# Interface variants of a minibinder against ThiS

The binder covered a patch of small and aliphatic side chains on the strands of ThiS, a sulfur carrier protein from Micrococcales, together with neighbouring glycines and charged residues. All structures were modelled, and all binding effects were predicted from those models rather than measured.

Target sequence: MTDREHPPTIVLNGEHHELPGATSALDLIADVTGRELQTDGTPADGGRLGIALAVDGEVIRRGAWSGFALADGHTVDIVTAVQGG

Starting minibinder, 76 residues: DRRALAERLAGELGPKILEMLKTKSVKRVSQEVLAAIPDSDYSIMREVLPLAYEKFKGDKKAAKVVGIVQAAINNN

Predicted starting complex, target first:
């Protein structure tokens, strides 16, 4: 039991979202989308994933997602290019 | 001509973004602009958005909107 640890909490799209420990932007996007992503942020299945990610108002390029560590208090916005039916 | 169309669209996009930013956040404007672009238009918008960015780099909020929309489309 780890009740003395506080999981990092971000503001994701305006709502508090607890992270499961050390989480990169790539990890978050994979979790949110349910997609398997390669290190460069592209979907492993070769499909489309039109997503912009901004942290504290700054766009993080897809190639940099795997190296961007999310931290407690980050404001994260995910904006998608495709609307499902 | 495709280049001329892209330049015309870039010139039209800016005033629309600036008007929306009067009452809406960068995130909200970015989402609304992106939602208004049908998938079939993404090819031309990839040409439009860099041109729009150059026109707006002196306006911090508008440049952020263009950058977010551009990133989402380019990642698609």
């Amino acid at each position: 039991m780890t009740d003395r640890e506080h999981p990092p909490t971000i503001v994701l799209n305006g709502e508090h979202h607890e992270l499961p420990g050390a989480t990169s932007a790539l990890d978050l996007i994979a979790d949110v989308t349910g997609r398997e992503l390669q290190t460069d942020g592209t979907p492993a299945d070769g499909g489309r994933l039109g997503i912009a990610l901004a942290v504290d108002g700054e766009v993080i390029r897809r190639g940099a997602w795997s190296g961007f560590a999310l931290a407690d208090g980050h404001t994260v916005d995910i904006v998608t290019a495709v609307q499902g039916g | 001509d495709r280049r001329a169309l892209a330049e015309r669209l870039a010139g039209e996009l800016g005033p629309k973004i600036l008007e929306m930013l009067k009452t809406k956040s960068v995130k909200r404007v970015s989402q609304e602009v992106l939602a208004a672009i049908p998938d079939s238009d993404y090819s031309i918008m990839r040409e439009v958005l860099p041109l729009a960015y150059e026109k707006f780099k002196g306006d911090k909020k508008a440049a952020k909107v263009v950058g977010i929309v551009q990133a989402a489309i380019n990642n698609n």

1. K27Y and I68W placed aromatic rings where the binder had touched target N13 and D77 (from K27) and V79 (from I68). Predicted affinity fell below that of the starting design. No reliable pose emerged; the rings may have been too bulky.

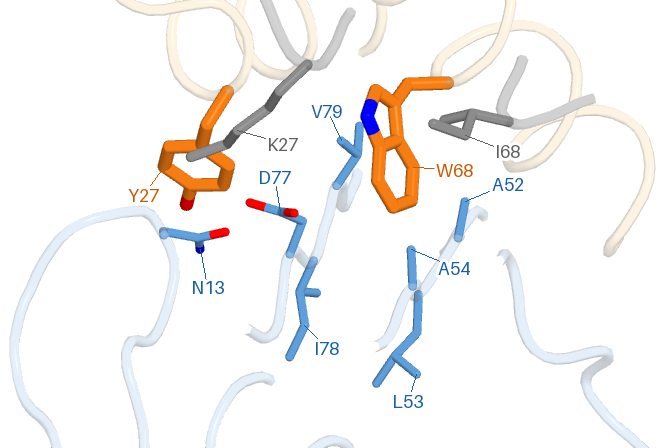
K27Y and I68W near target N13, D77 and V79, with old side chains gray, new ones orange and target residues blue. These views use one predicted model apiece and draw its polar contacts as dashes; only those that persist from model to model count as bonds in the text.

2. L34T and D39V replaced a leucine resting on target A81 and an aspartate salt-bridged to target R48. In predicted binding, the starting design held a large advantage. The variant could not be placed confidently; threonine perhaps covered A81 less well than leucine.

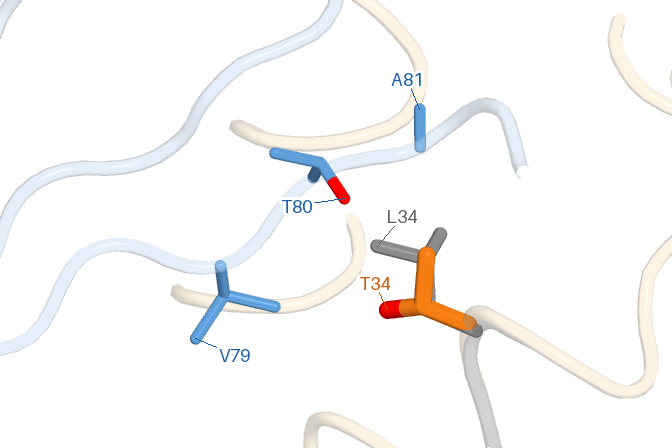
L34T near target V79, T80 and A81, overlaid on the earlier pose.

3. K27L and I68K removed the lysine beside target N13 and D77 and introduced one at the contact with V79. The variant's modelled affinity sank below the start's. Its pose was uncertain, plausibly because burying a charge against valine is costly.

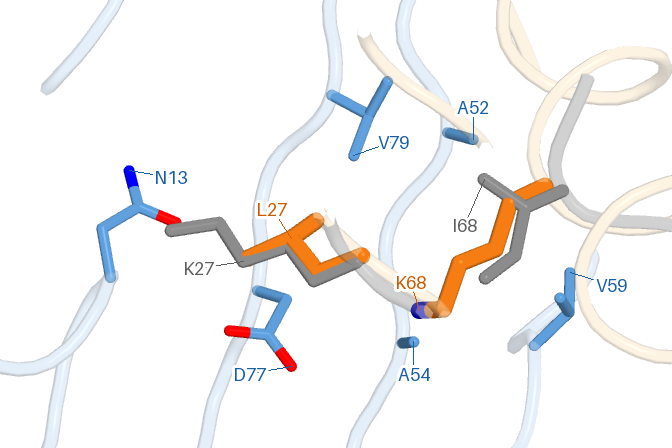
K27L and I68K near target N13, D77 and V79, overlaid on the earlier pose.

4. D39Q and I68D changed the binder's partners for target R48 and V79, respectively. With these replacements, affinity was expected to decrease sharply. No dependable interface was obtained, and aspartate probably suited the nonpolar V79 site poorly.

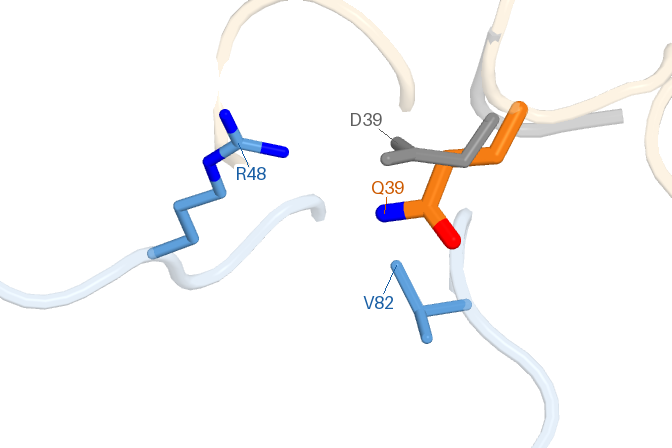
D39Q near target R48 and V82, overlaid on the earlier pose.

5. I68L reshaped the side chain on target V79, while A72R enlarged an alanine that grazed target G50, I51, A52, V79 and A81. The pair was predicted to make binding far worse. The pose was unresolved; arginine's charge or leucine's different branching may have fitted badly.

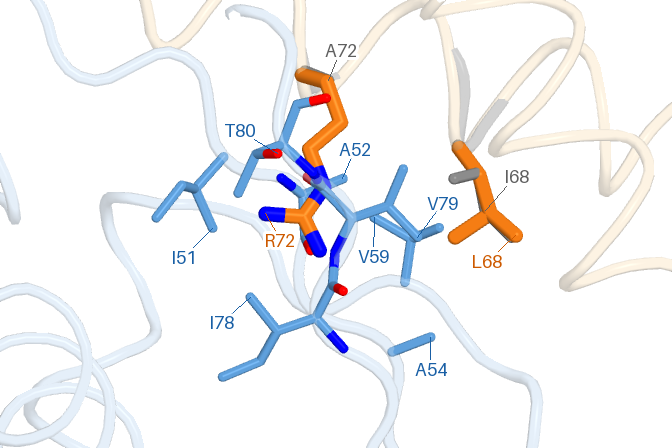
I68L and A72R near target I51, A52 and V79, overlaid on the earlier pose.

6. A72Y enlarged the same alanine, and N76L replaced the terminal asparagine lying against target R48 and G50. Computed affinity was about unchanged, and the starting design was retained. Y72 lay against target G50, I51, T80 and A81, but L76 made only glancing contact, and the binder's K27 and D39 lost their contacts with target N13 and R48. Gains and losses may have cancelled.

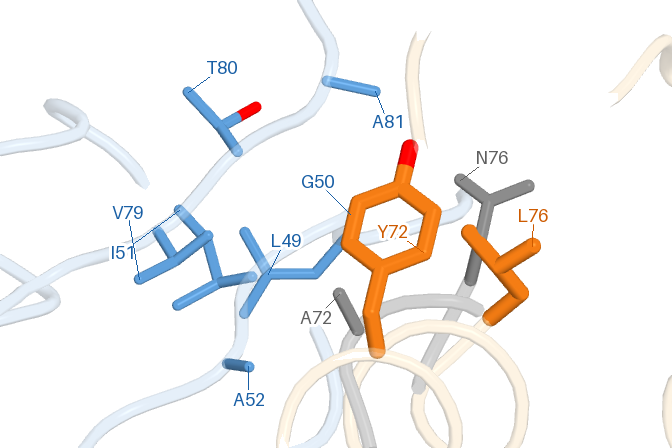
A72Y and N76L near target G50, I51, T80 and A81.

7. K27L and D39V removed the binder's charges beside target N13 and D77 and opposite target R48. Predicted binding strongly favored the variant, which became the best design so far. L27 kept the lysine's partners, V39 had no persistent contact, and binder N76 gained a backbone hydrogen bond to target R48. The salt bridge thus appeared dispensable. Both replacements had occurred in poorer variants, suggesting that L34T and I68K had been the liabilities there.

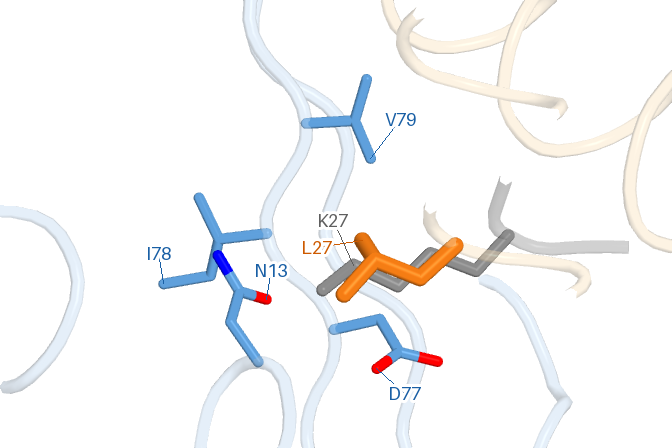
K27L near target N13, D77 and V79.

8. Q31L and A71M, added to this new design, altered residues touching target V79 and A52, respectively. Predicted affinity stayed roughly level, and neither was kept. The binder took a different pose, with L31 on target A52, L53, A54, V59 and V79, and M71 just brushing V59 and R61. The broader nonpolar contact brought no apparent net benefit.

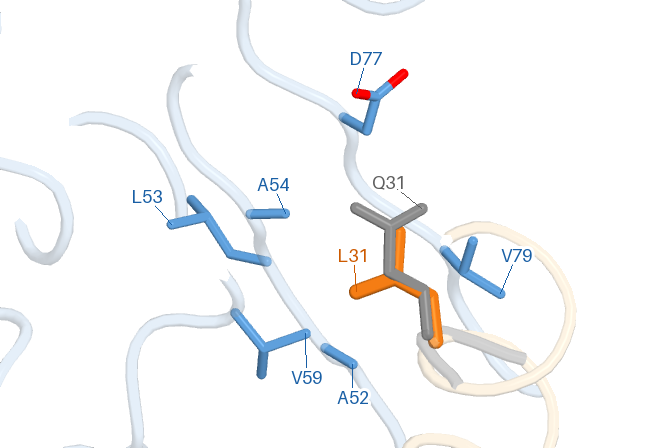
Q31L near target A52, A54, V59 and V79, with the old binder overlaid on the new pose.

9. L27W enlarged the leucine on target N13 and D77, and N76F replaced the asparagine engaging target R48 and G50. Affinity was expected to decrease. W27 touched target A54 and hydrogen-bonded to D77, while F76 kept the backbone bond and lay against R48 and G50. These contacts did not explain the loss.

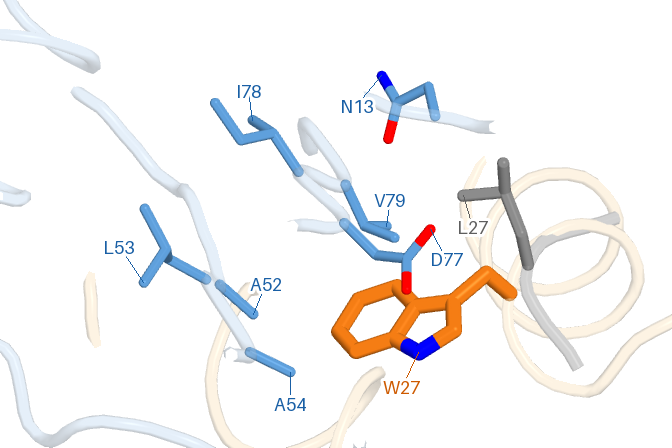
L27W near target N13, A54 and D77.

10. A35T changed an alanine that skimmed target Q83, and I68A shortened the isoleucine on target A54 and V79. Together they made modelled binding much worse. No pose was trustworthy; alanine probably left the nonpolar patch under-filled.

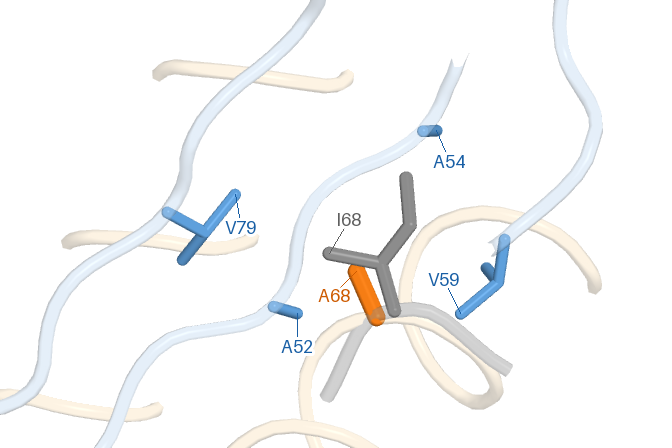
I68A near target A52, A54, V59 and V79.

11. L27F and L34P replaced two leucines, the first on target N13 and D77 and the second on T80 and A81. Predicted affinity was greatly reduced. New contacts could not be assigned, but proline, which lacks a backbone amide hydrogen, may have disrupted the binder's second helix.

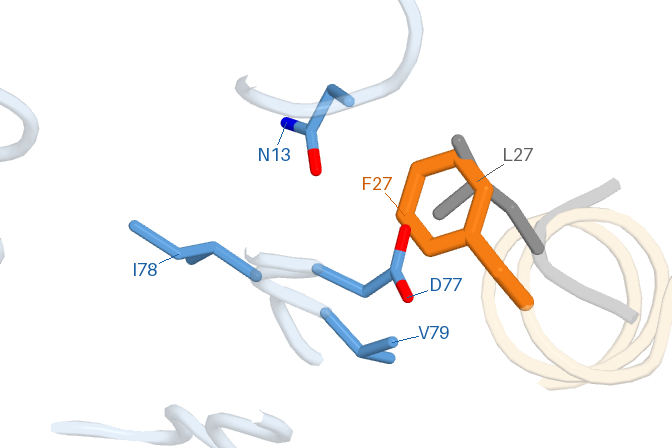
L27F near target N13, D77 and V79.

12. Q31N shortened the residue on target V79, and L34F enlarged the one on target T80 and A81. The best design so far kept a wide lead in predicted binding. The variant had no convincing pose, possibly because its second helix no longer matched the target's contour.

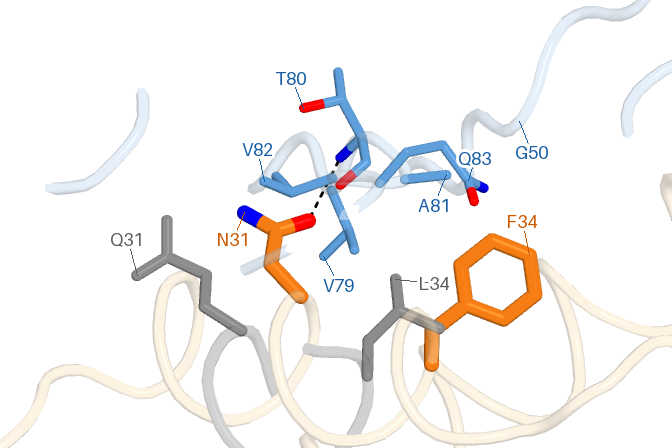
Q31N and L34F near target V79, T80 and A81.

13. L34I and N76Q were conservative replacements at the contacts with target T80 and A81 and with R48 and G50. Computed affinity dropped far below the best design so far. The placement was unreliable; branching next to the backbone, as with threonine earlier, may have suited position 34 poorly.

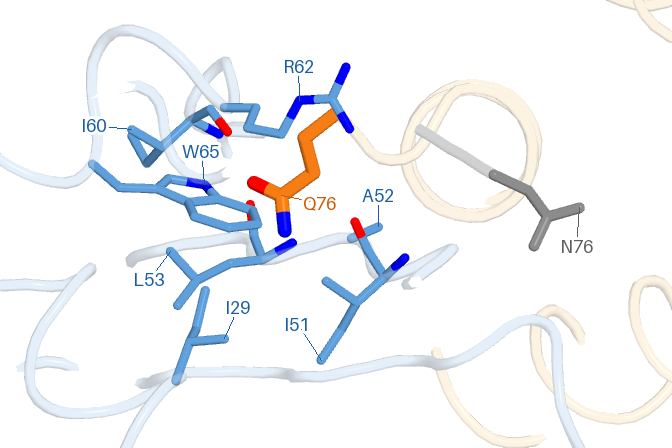
N76Q near target I51, R62 and W65, overlaid on the earlier pose.

14. K64L and A71E changed fourth-helix residues touching target G57 and A52, respectively. Affinity was expected to increase, and both were carried forward. L64 stayed on G57, while E71 kept A52, reached target V59 and R61, and hydrogen-bonded to the backbone of R62. Glutamate's reach and its charge near two arginines offered a likely explanation, although its effect was not separated from that of K64L.

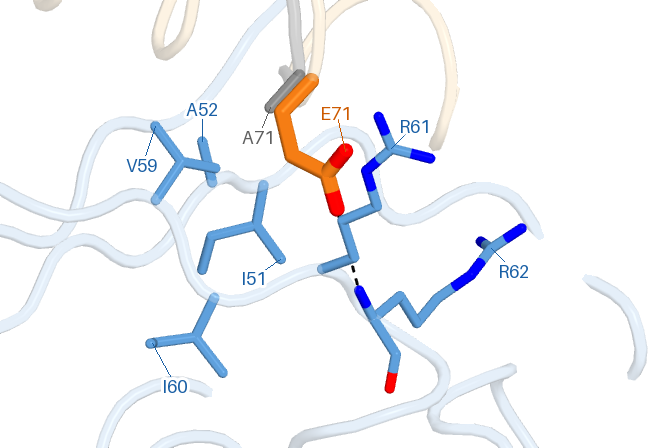
A71E near target A52, V59, R61 and R62.

15. L27E replaced the leucine on target N13 and D77, and N75A replaced an asparagine that hydrogen-bonded to the target's I51 backbone and also engaged R62. The pair was predicted to weaken binding greatly. No settled pose was found; repulsion from D77 and loss of the side-chain hydrogen bond were both plausible causes.

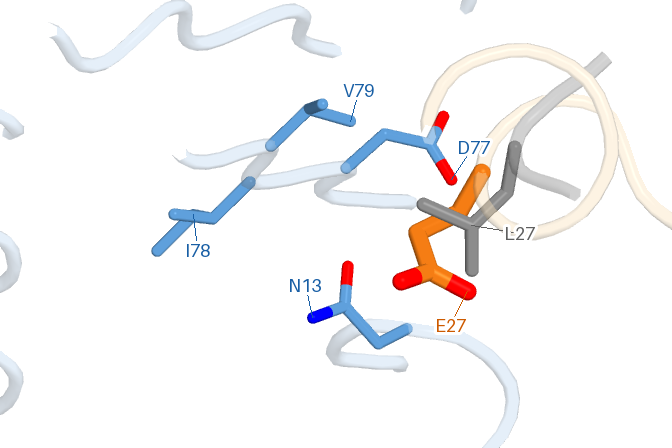
L27E near target N13 and D77.

16. Y42T shortened a third-helix tyrosine on target A81, and L64R restored a positive charge beside target G57. Modelled affinity was sharply reduced. R64 still touched G57, but T42 had no lasting contact; binder A72 lost target I51, while binder N75 gained G50. Losing the ring's cover over A81 may have loosened the interface.

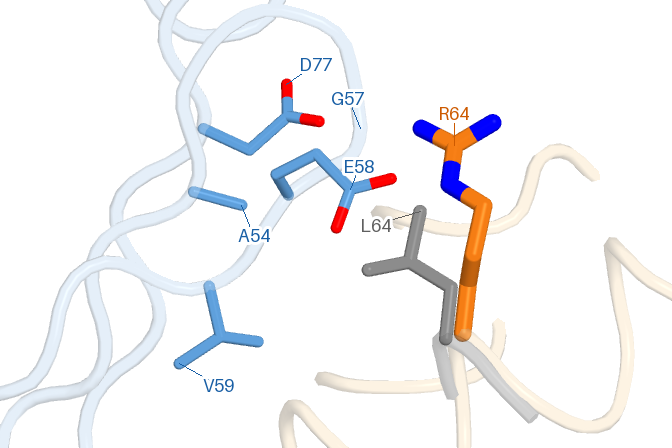
L64R near target G57, E58 and V59.

17. D1S and F56Y changed the binder's first residue and a third-helix residue, neither in steady contact with the target. The predicted advantage went to the variant, and both replacements were kept. S1 and Y56 made no steady contact either, so the interface did not account for the gain.

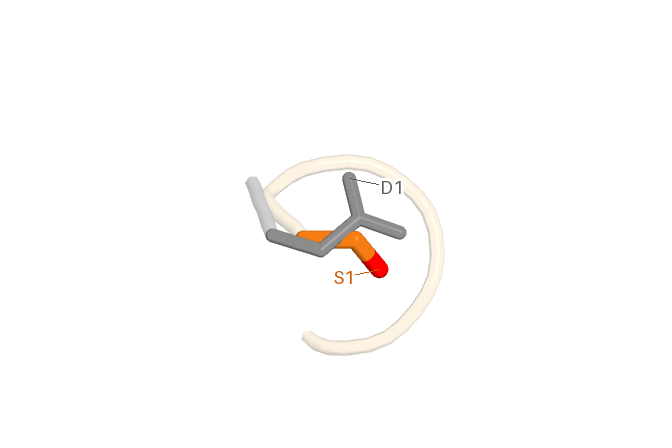
D1S, with no target residue close enough to be drawn.

The best design overall carried D1S, K27L, D39V, F56Y, K64L and A71E. It had a confidently modelled interface and was predicted to bind far better than the start.

Final sequence: SRRALAERLAGELGPKILEMLKTKSVLRVSQEVLAAIPVSDYSIMREVLPLAYEKYKGDKKAALVVGIVQEAINNN

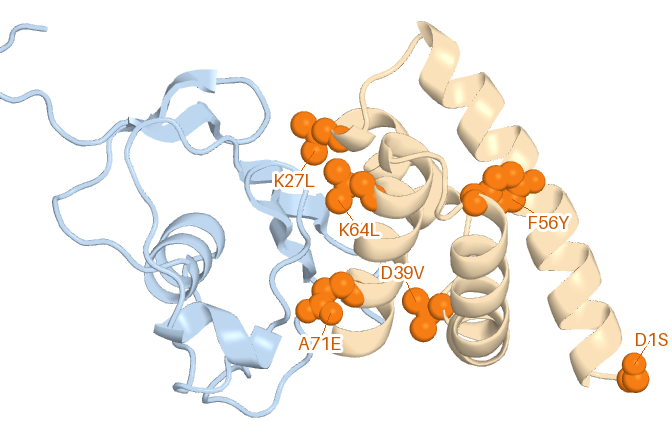
The final complex, with the target pale blue, the binder pale orange and side chains that differ from the start as orange spheres.

Because replacements came in pairs, preferences at single positions remained inferences. The predictions favored a nonpolar centre, with binder I68 on target A54 and V79 and binder L34 and Y42 on target A81, supported by binder S30 and Q31 on V79 and binder A72 on target I51. Every variant that altered position 34, 42 or 68 fared worse, even with a swap between leucine and isoleucine.

Around that centre, the favored design had aliphatic side chains in place of charges: L27 on target N13 and D77, V39 on target G85 in the final model, and L64 on target G57. Its hydrogen bonds came from E71 and N75, which reached the target backbone at R62 and I51, and from the backbones of N75 and N76, which met target R62 and R48. The predictions favored keeping these contacts and avoiding aromatic or acidic residues at binder position 27, arginine at 72, shorter side chains at 42 or 75, and any change of shape or polarity at 34 and 68.